User: The target is UPF0305 protein MmarC6_0221 from Methanococcus maripaludis: MKSRNFFSKLKEESYDVGIFDLMNAKVYLEKDLTYLPEDYKKGYLEDFFTFFPEVLREIKNKTEEEIEDFEINEEEIKKVDSRICSMGSIGASRDSYEKLVKTVINYLIFINKRPLHALTTRFPGGKQIIEKNGNYYCPIKNAQSNELSICEFCICKDLNEL

The starting minibinder is: MRFRNAKVEDLPEFPGRILVSMLVKFDGEDEYTSAYALVKNEDDELSLLKFMDEEGVNLGVTDEEDVEEVKEYVRRVLRRR

Predicted starting complex, target first:
């Protein structure tokens, strides 16, 4: 699949994501994240509530001409979508969460090739994602190794590789 | 800032949190724009958690006086429902 064609699809989807979807997704996440340590939960919710809306605006404003045209492996897209669909519990707010996350996550992974967290996000111990020599290094890359995590698909490397 | 057309929005249950939609006109601007205030009401204290546009992006209201203007308008709206 051509990256510009995939971006056009994501851009169309982004127009269907609004403030109510964001609020519904927040409620869903708050219920689904009860098992996480409080510090992780706060950071994740802050990313979701601040970073993801900013990315959505970027998608809406960016033109196809601004996207470098290349081939994307459709099987990798299916893997990411499958992982997103398997995340969290079933609930009334799941559709809003899934719509928002699919649009933003697919853009970050396949189009923009950026980390799934803001560079300003603080992880336990005050750690942050580090950009060095054209690479991103994430302090929690290997902290979650379950099938609910999308870290496998993130462009970040493990911070310990520095 | 000037505010118009406030509405308390129906949300999934958020204990102690309320979403209020409105139109806001910032000083020096000619037109009203859509805004949303997410507030928390605990023990008769109203906190402004986020003031954002229809896409959920912050409107950059951080000055204490401006934050209080938003909170005061929301208080009036909540007293009338």
């Amino acid at each position: 699949m051509k990256s510009r064609n995939f971006f056009s699809k994501l851009k169309e989807e982004s127009y269907d994501v609004g403030i109510f979807d964001l609020m519904n997704a927040k409620v869903y996440l708050e219920k689904d994240l009860t098992y996480l340590p409080e510090d992780y939960k706060k950071g994740y919710l802050e990313d979701f509530f601040t970073f993801f809306p900013e990315v959505l605006r970027e998608i809406k404003n960016k033109t196809e001409e601004e996207i470098e045209d290349f081939e994307i492996n459709e099987e990798e897209i299916k893997k990411v979508d499958s992982r997103i669909c398997s995340m969290g519990s079933i609930g009334a707010s799941r559709d809003s969460y899934e719509k928002l996350v699919k649009t933003v996550i697919n853009y970050l992974i396949f189009i923009n090739k950026r980390p799934l967290h803001a560079l300003t996000t603080r992880f336990p111990g005050g750690k942050q994602i580090i950009e060095k020599n054209g690479n991103y290094y994430c302090p929690i890359k290997n902290a979650q190794s379950n099938e609910l995590s999308i870290c496998e698909f993130c462009i970040c490397k493990d911070l310990n590789e520095l | 800032m000037r505010f118009r057309n406030a509405k308390v929005e129906d949300l999934p249950e958020f204990p102690g949190r309320i979403l209020v939609s409105m139109l806001v006109k910032f000083d020096g601007e000619d037109e009203y724009t859509s805004a949303y205030a997410l507030v928390k009401n605990e023990d008769d204290e109203l906190s402004l958690l986020k003031f954002m546009d229809e896409e959920g992006v912050n409107l950059g209201v951080t000055d204490e006086e401006d934050v209080e203007e938003v909170k005061e308008y929301v208080r009036r709206v909540l007293r009338r429902r």

Where do they meet?

Advisor: Every structure and outcome here is a computational prediction, not a measurement. The site is mostly helical. Target I19, F20, M23, V27 and F49 offer a hydrophobic surface to the binder's strands and loops, with charged K26, E30 and R57 nearby. Each candidate is compared with the template, the best design so far.

User: What does L11M do in the binder?

Advisor: It ranks better and becomes the template. Both side chains rest against target M23 from a loop, so the contacts don't explain the gain.

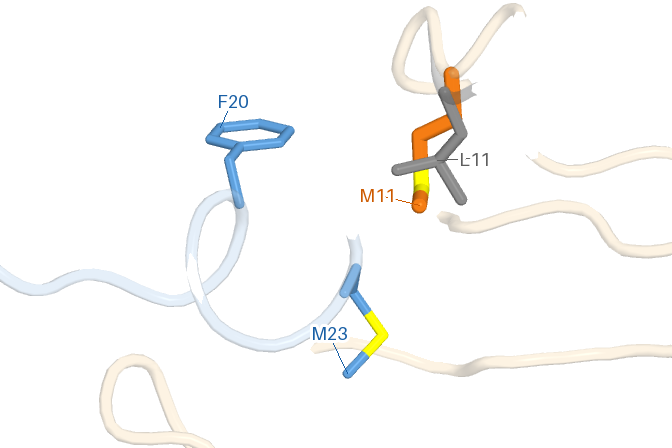
L11M beside target F20 and M23, with the old side chain gray, the new one orange and target residues blue. In every panel, a dashed line is a polar contact in that particular model; a bond that most other predictions lack is treated as absent in the text.

User: And F14L with L49E?

Advisor: This candidate scores above the template, and both edits carry forward. The smaller loop residue L14 only grazes target M23 and V27, where phenylalanine packed. Strand position 49, previously without a steady contact, gains a salt bridge to target K26, though it also nears the like-charged E30. The bridge may help, but neither edit is tested alone.

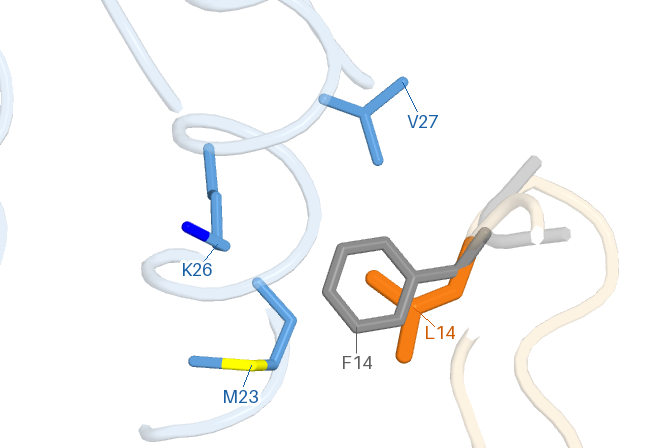
F14L with target M23, K26 and V27.

User: How about M11L, R17Y, L38F and M52F?

Advisor: Together they rank far worse. Binder positions 11, 38 and 52 keep their partners. On its strand, Y17 touches target V27 and replaces arginine's salt bridge to target E30 with a hydrogen bond. Lost charge pairing or crowding by three new rings could be responsible.

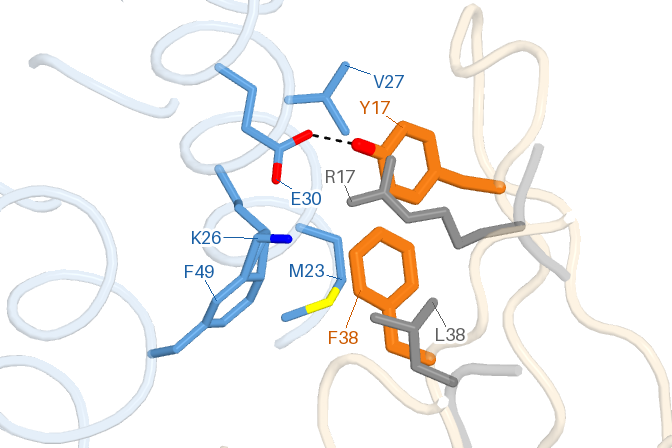
L38F and R17Y among target M23, K26, V27, E30 and F49.

User: What happens with E55W alone?

Advisor: It scores far below the template. The loop glutamate forms salt bridges with target R57 and K60, whereas tryptophan lies against target V17, G18 and K60. This basic patch seems to prefer an acid to a bulky ring.

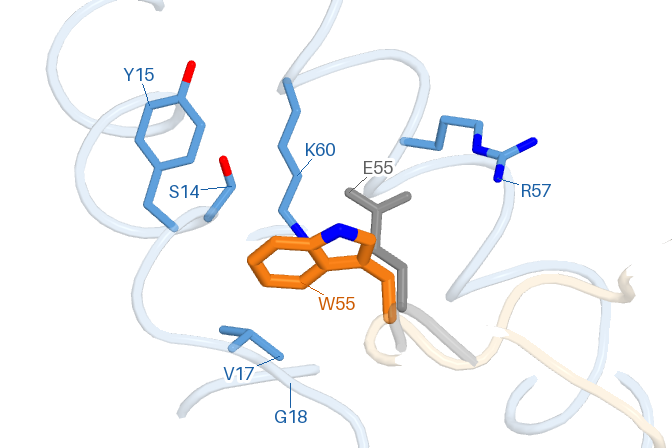
E55W near target V17, G18, R57 and K60.

User: And M11Q, D53Y, E55Y and N58S?

Advisor: The candidate ranks far worse, with no reliable placement on the target. These loop edits remove methionine's packing against target F20 and M23, both acids that pair with target R57, and an asparagine that brushes target T50. Losing the acids plausibly matters, but the edits can't be separated.

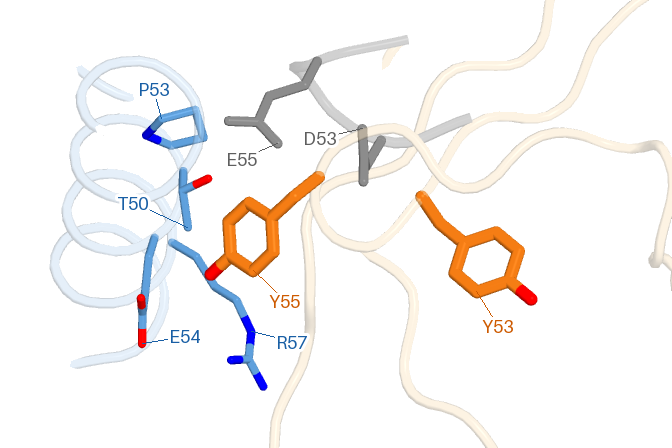
E55Y and D53Y near target P53, E54 and R57, with the old binder laid onto the new pose.

User: What about E9W, E13W, K50F and E55Q?

Advisor: They score far below the template, and the pose is too uncertain to read new contacts. In the template, binder E9 meets target F20, E13 skims target V27 and K31, and K50 lies against target F49 and hydrogen-bonds to its backbone. Neutralizing binder E55 is one possible cause among several.

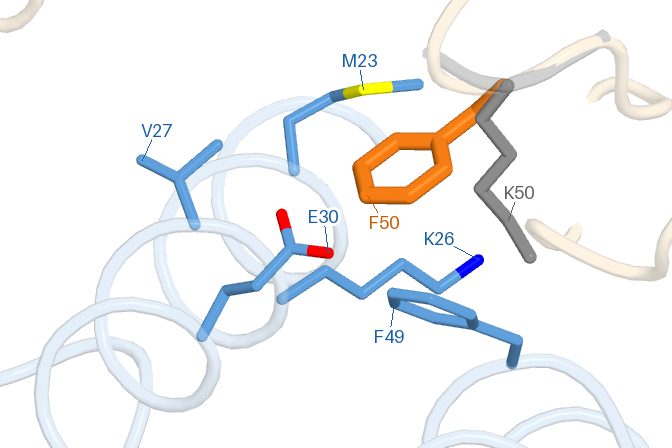
K50F near target M23, K26 and F49, with the old binder superimposed on the new pose.

User: How do P15E, R17Y, K50Y and V57Q fare?

Advisor: This set ranks far worse and yields no trustworthy pose. It replaces a loop proline near target V27, the arginine paired with target E30, the lysine at target F49 and the valine against target P53, E54 and R57. Which change matters is unclear.

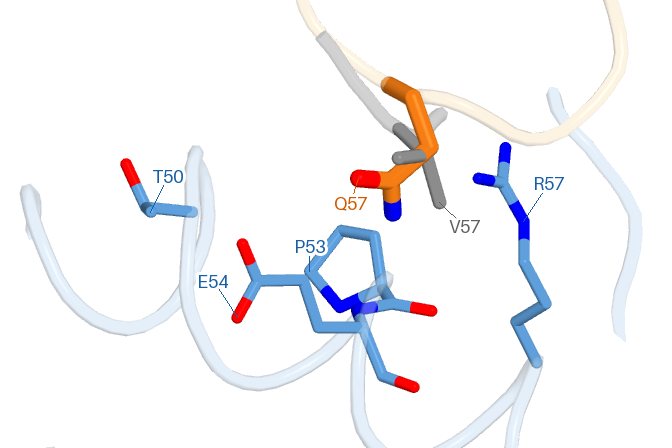
V57Q beside target T50, P53, E54 and R57.

User: And M11L, L38F, K50L and E55D?

Advisor: The candidate scores far above the template and replaces it, with all four edits kept. On its strand, L50 gives up lysine's hydrogen bond but reaches target M23 and K26 as well as F49. Binder F38 keeps target M23 and trades K26 and F49 for V27. In the loops, L11 retains methionine's partners, D55 still pairs with target R57, and L14 settles against target M23, N24 and V27.

Fuller hydrophobic cover around target M23 is a likely explanation. M11L and L38F also appear in a far worse candidate, so their value may depend on their neighbours.

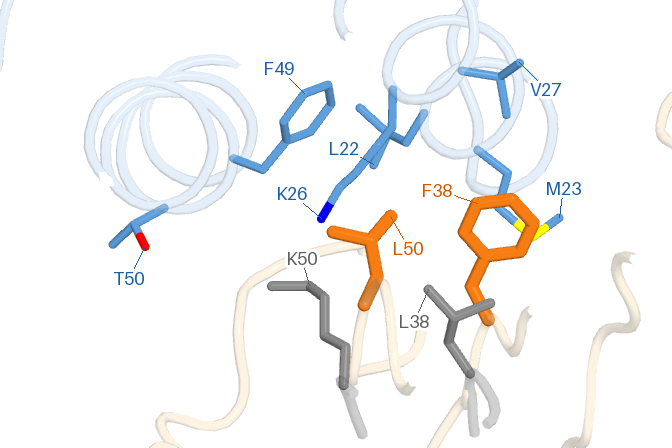
K50L and L38F with target M23, K26, V27 and F49.

User: What do R17L, F38L, L50K and G56F do?

Advisor: They rank far worse, leaving the binder's placement unresolved. Two edits undo the new strand residues at target M23, and R17L removes the charge paired with target E30. G56F adds a ring where a loop glycine just reaches target I19, L22 and P53. Any of these could contribute.

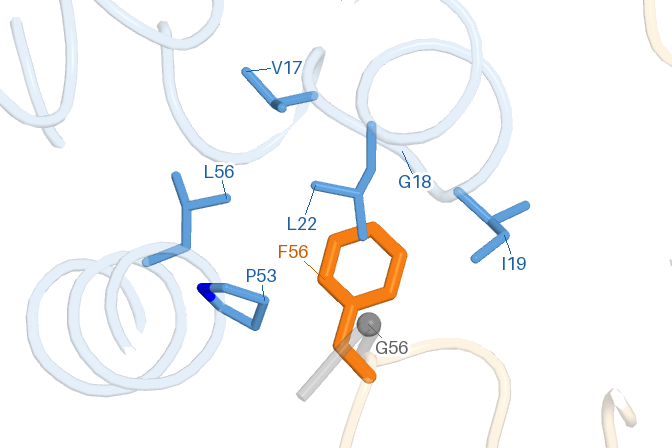
G56F near target I19, L22 and P53.

User: And R17W by itself?

Advisor: That ranks worse. Tryptophan keeps contact with target V27 and lies against E30, but cannot form arginine's salt bridge. Binder L14 also loses target M23 and N24, so either charge or fit may be the cost.

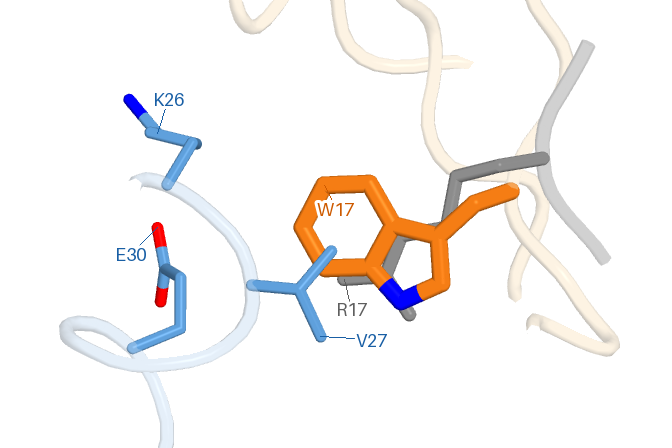
R17W beside target K26, V27 and E30.

User: What about R17Y with Y36K?

Advisor: The pair scores about level with the template, which stays. Binder Y17 keeps target V27 without the E30 bridge, and strand residue K36 touches target I19 as tyrosine did. Binder E49 regains its bridge to target K26, perhaps compensating. The arginine's bridge therefore looks dispensable in this setting.

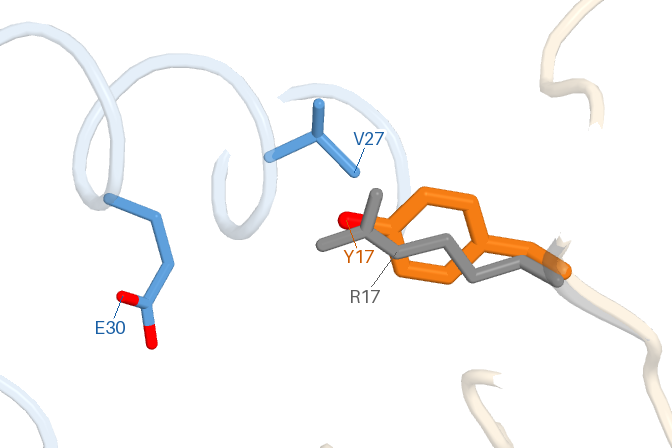
R17Y with target V27 and E30.

User: How do L50V and N58Y compare?

Advisor: They fall far below the template. The shorter V50 no longer reaches target F49, which Y58 now touches in place of asparagine's hydrogen bond to target T50. Binder L11, L14 and L19 all lose target M23, suggesting that the central packing is disturbed.

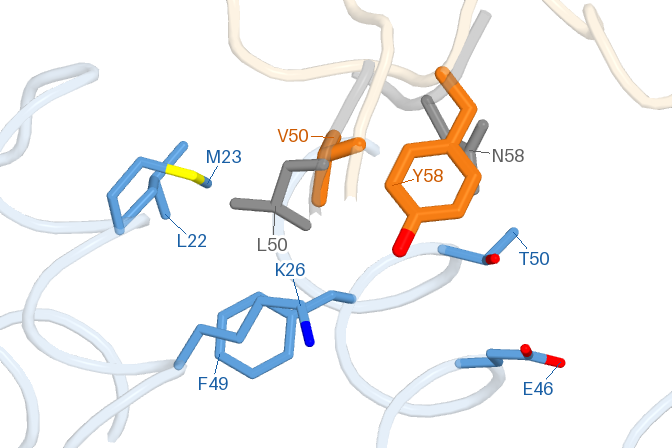
L50V and N58Y among target M23, K26, F49 and T50.

User: And L14H, M52Y, E54D and N58E?

Advisor: This candidate ranks far worse, with no dependable pose. More polar side chains replace binder L14 and M52, both on target M23, which may suit that greasy surface poorly. The other edits shorten an acid near target I19 and replace the hydrogen-bond partner of target T50.

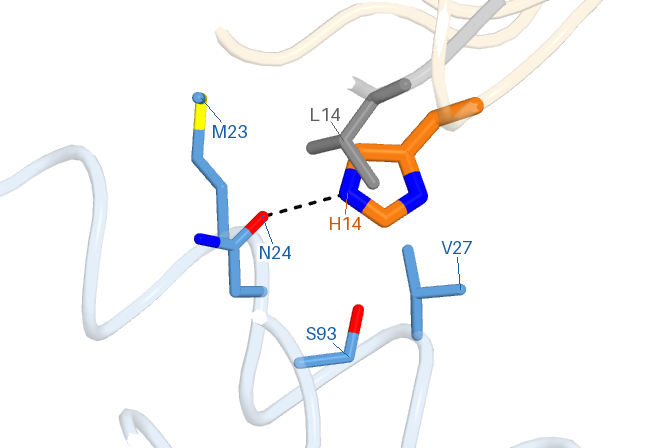
L14H near target M23, N24, V27 and S93.

User: What comes of L11Y and G56Y?

Advisor: They score far below the template. Y11 keeps target F20 and M23 and adds a hydrogen bond to N24. Y56 presses on target G18, I19 and L22, where glycine hardly made contact, and hydrogen-bonds to the I19 backbone. However, binder L14 loses target M23, and binder R17 and F38 lose target V27. The rings may gain their contacts by displacing others.

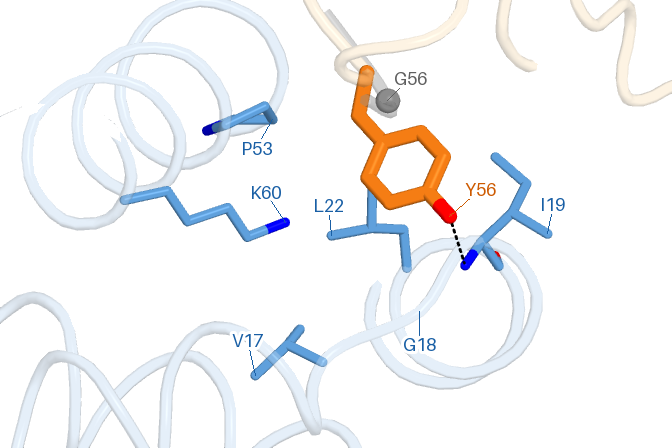
G56Y beside target G18, I19 and L22.

User: And L19Q?

Advisor: It ranks worse. The strand leucine covers target F20 and M23, while glutamine keeps only M23, and binder L11 and L14 lose that methionine. A polar amide probably fits this hydrophobic patch less well.

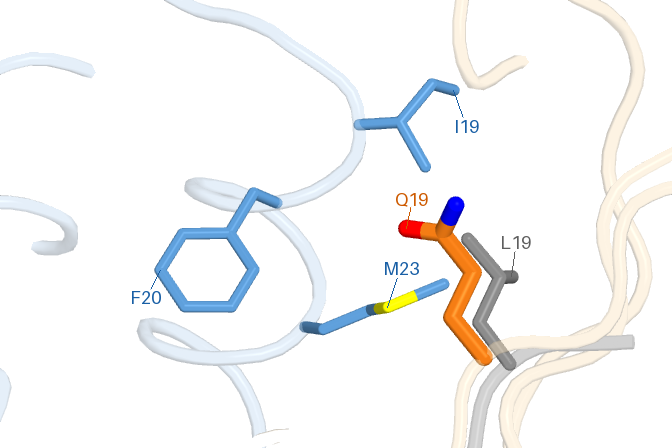
L19Q with target I19, F20 and M23.

User: Which design is best overall?

Advisor: The candidate made with M11L, L38F, K50L and E55D: MRFRNAKVEDLPELPGRILVSMLVKFDGEDEYTSAYAFVKNEDDELSLELFMDEDGVNLGVTDEEDVEEVKEYVRRVLRRR

It ranks far better than the start, with a confident predicted interface. Position 11 is back to leucine, so the net edits are F14L, L38F, L49E, K50L and E55D.

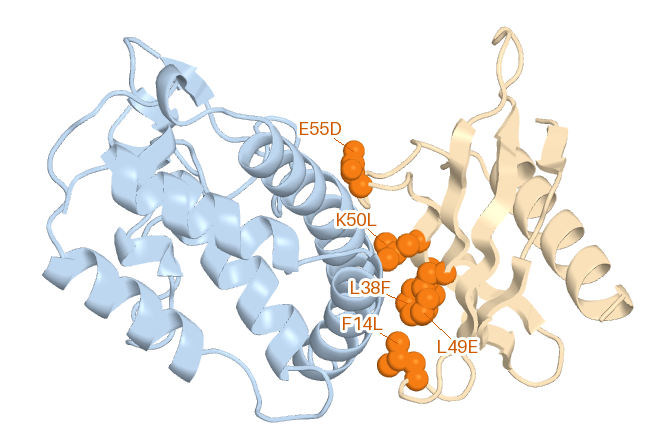
The final complex, with the target pale blue, the binder pale orange and side chains that differ from the start as orange spheres.

User: What does this target want from a binder?

Advisor: The predictions favor hydrophobic side chains around target M23, supplied by binder L11, L14, L19, F38, L50 and M52 and extending to target I19, F20, V27 and F49. At the edge, they favor acids at binder 53 and 55 facing target R57, with binder V57 packed alongside and N58 hydrogen-bonded to target T50. Binder R17 suits target E30, though tyrosine is tolerated together with Y36K.

Single edits argue against glutamine at binder 19 and tryptophan at 17 or 55. Combined edits suggest, less firmly, avoiding rings at 56, shortening L50 or replacing N58.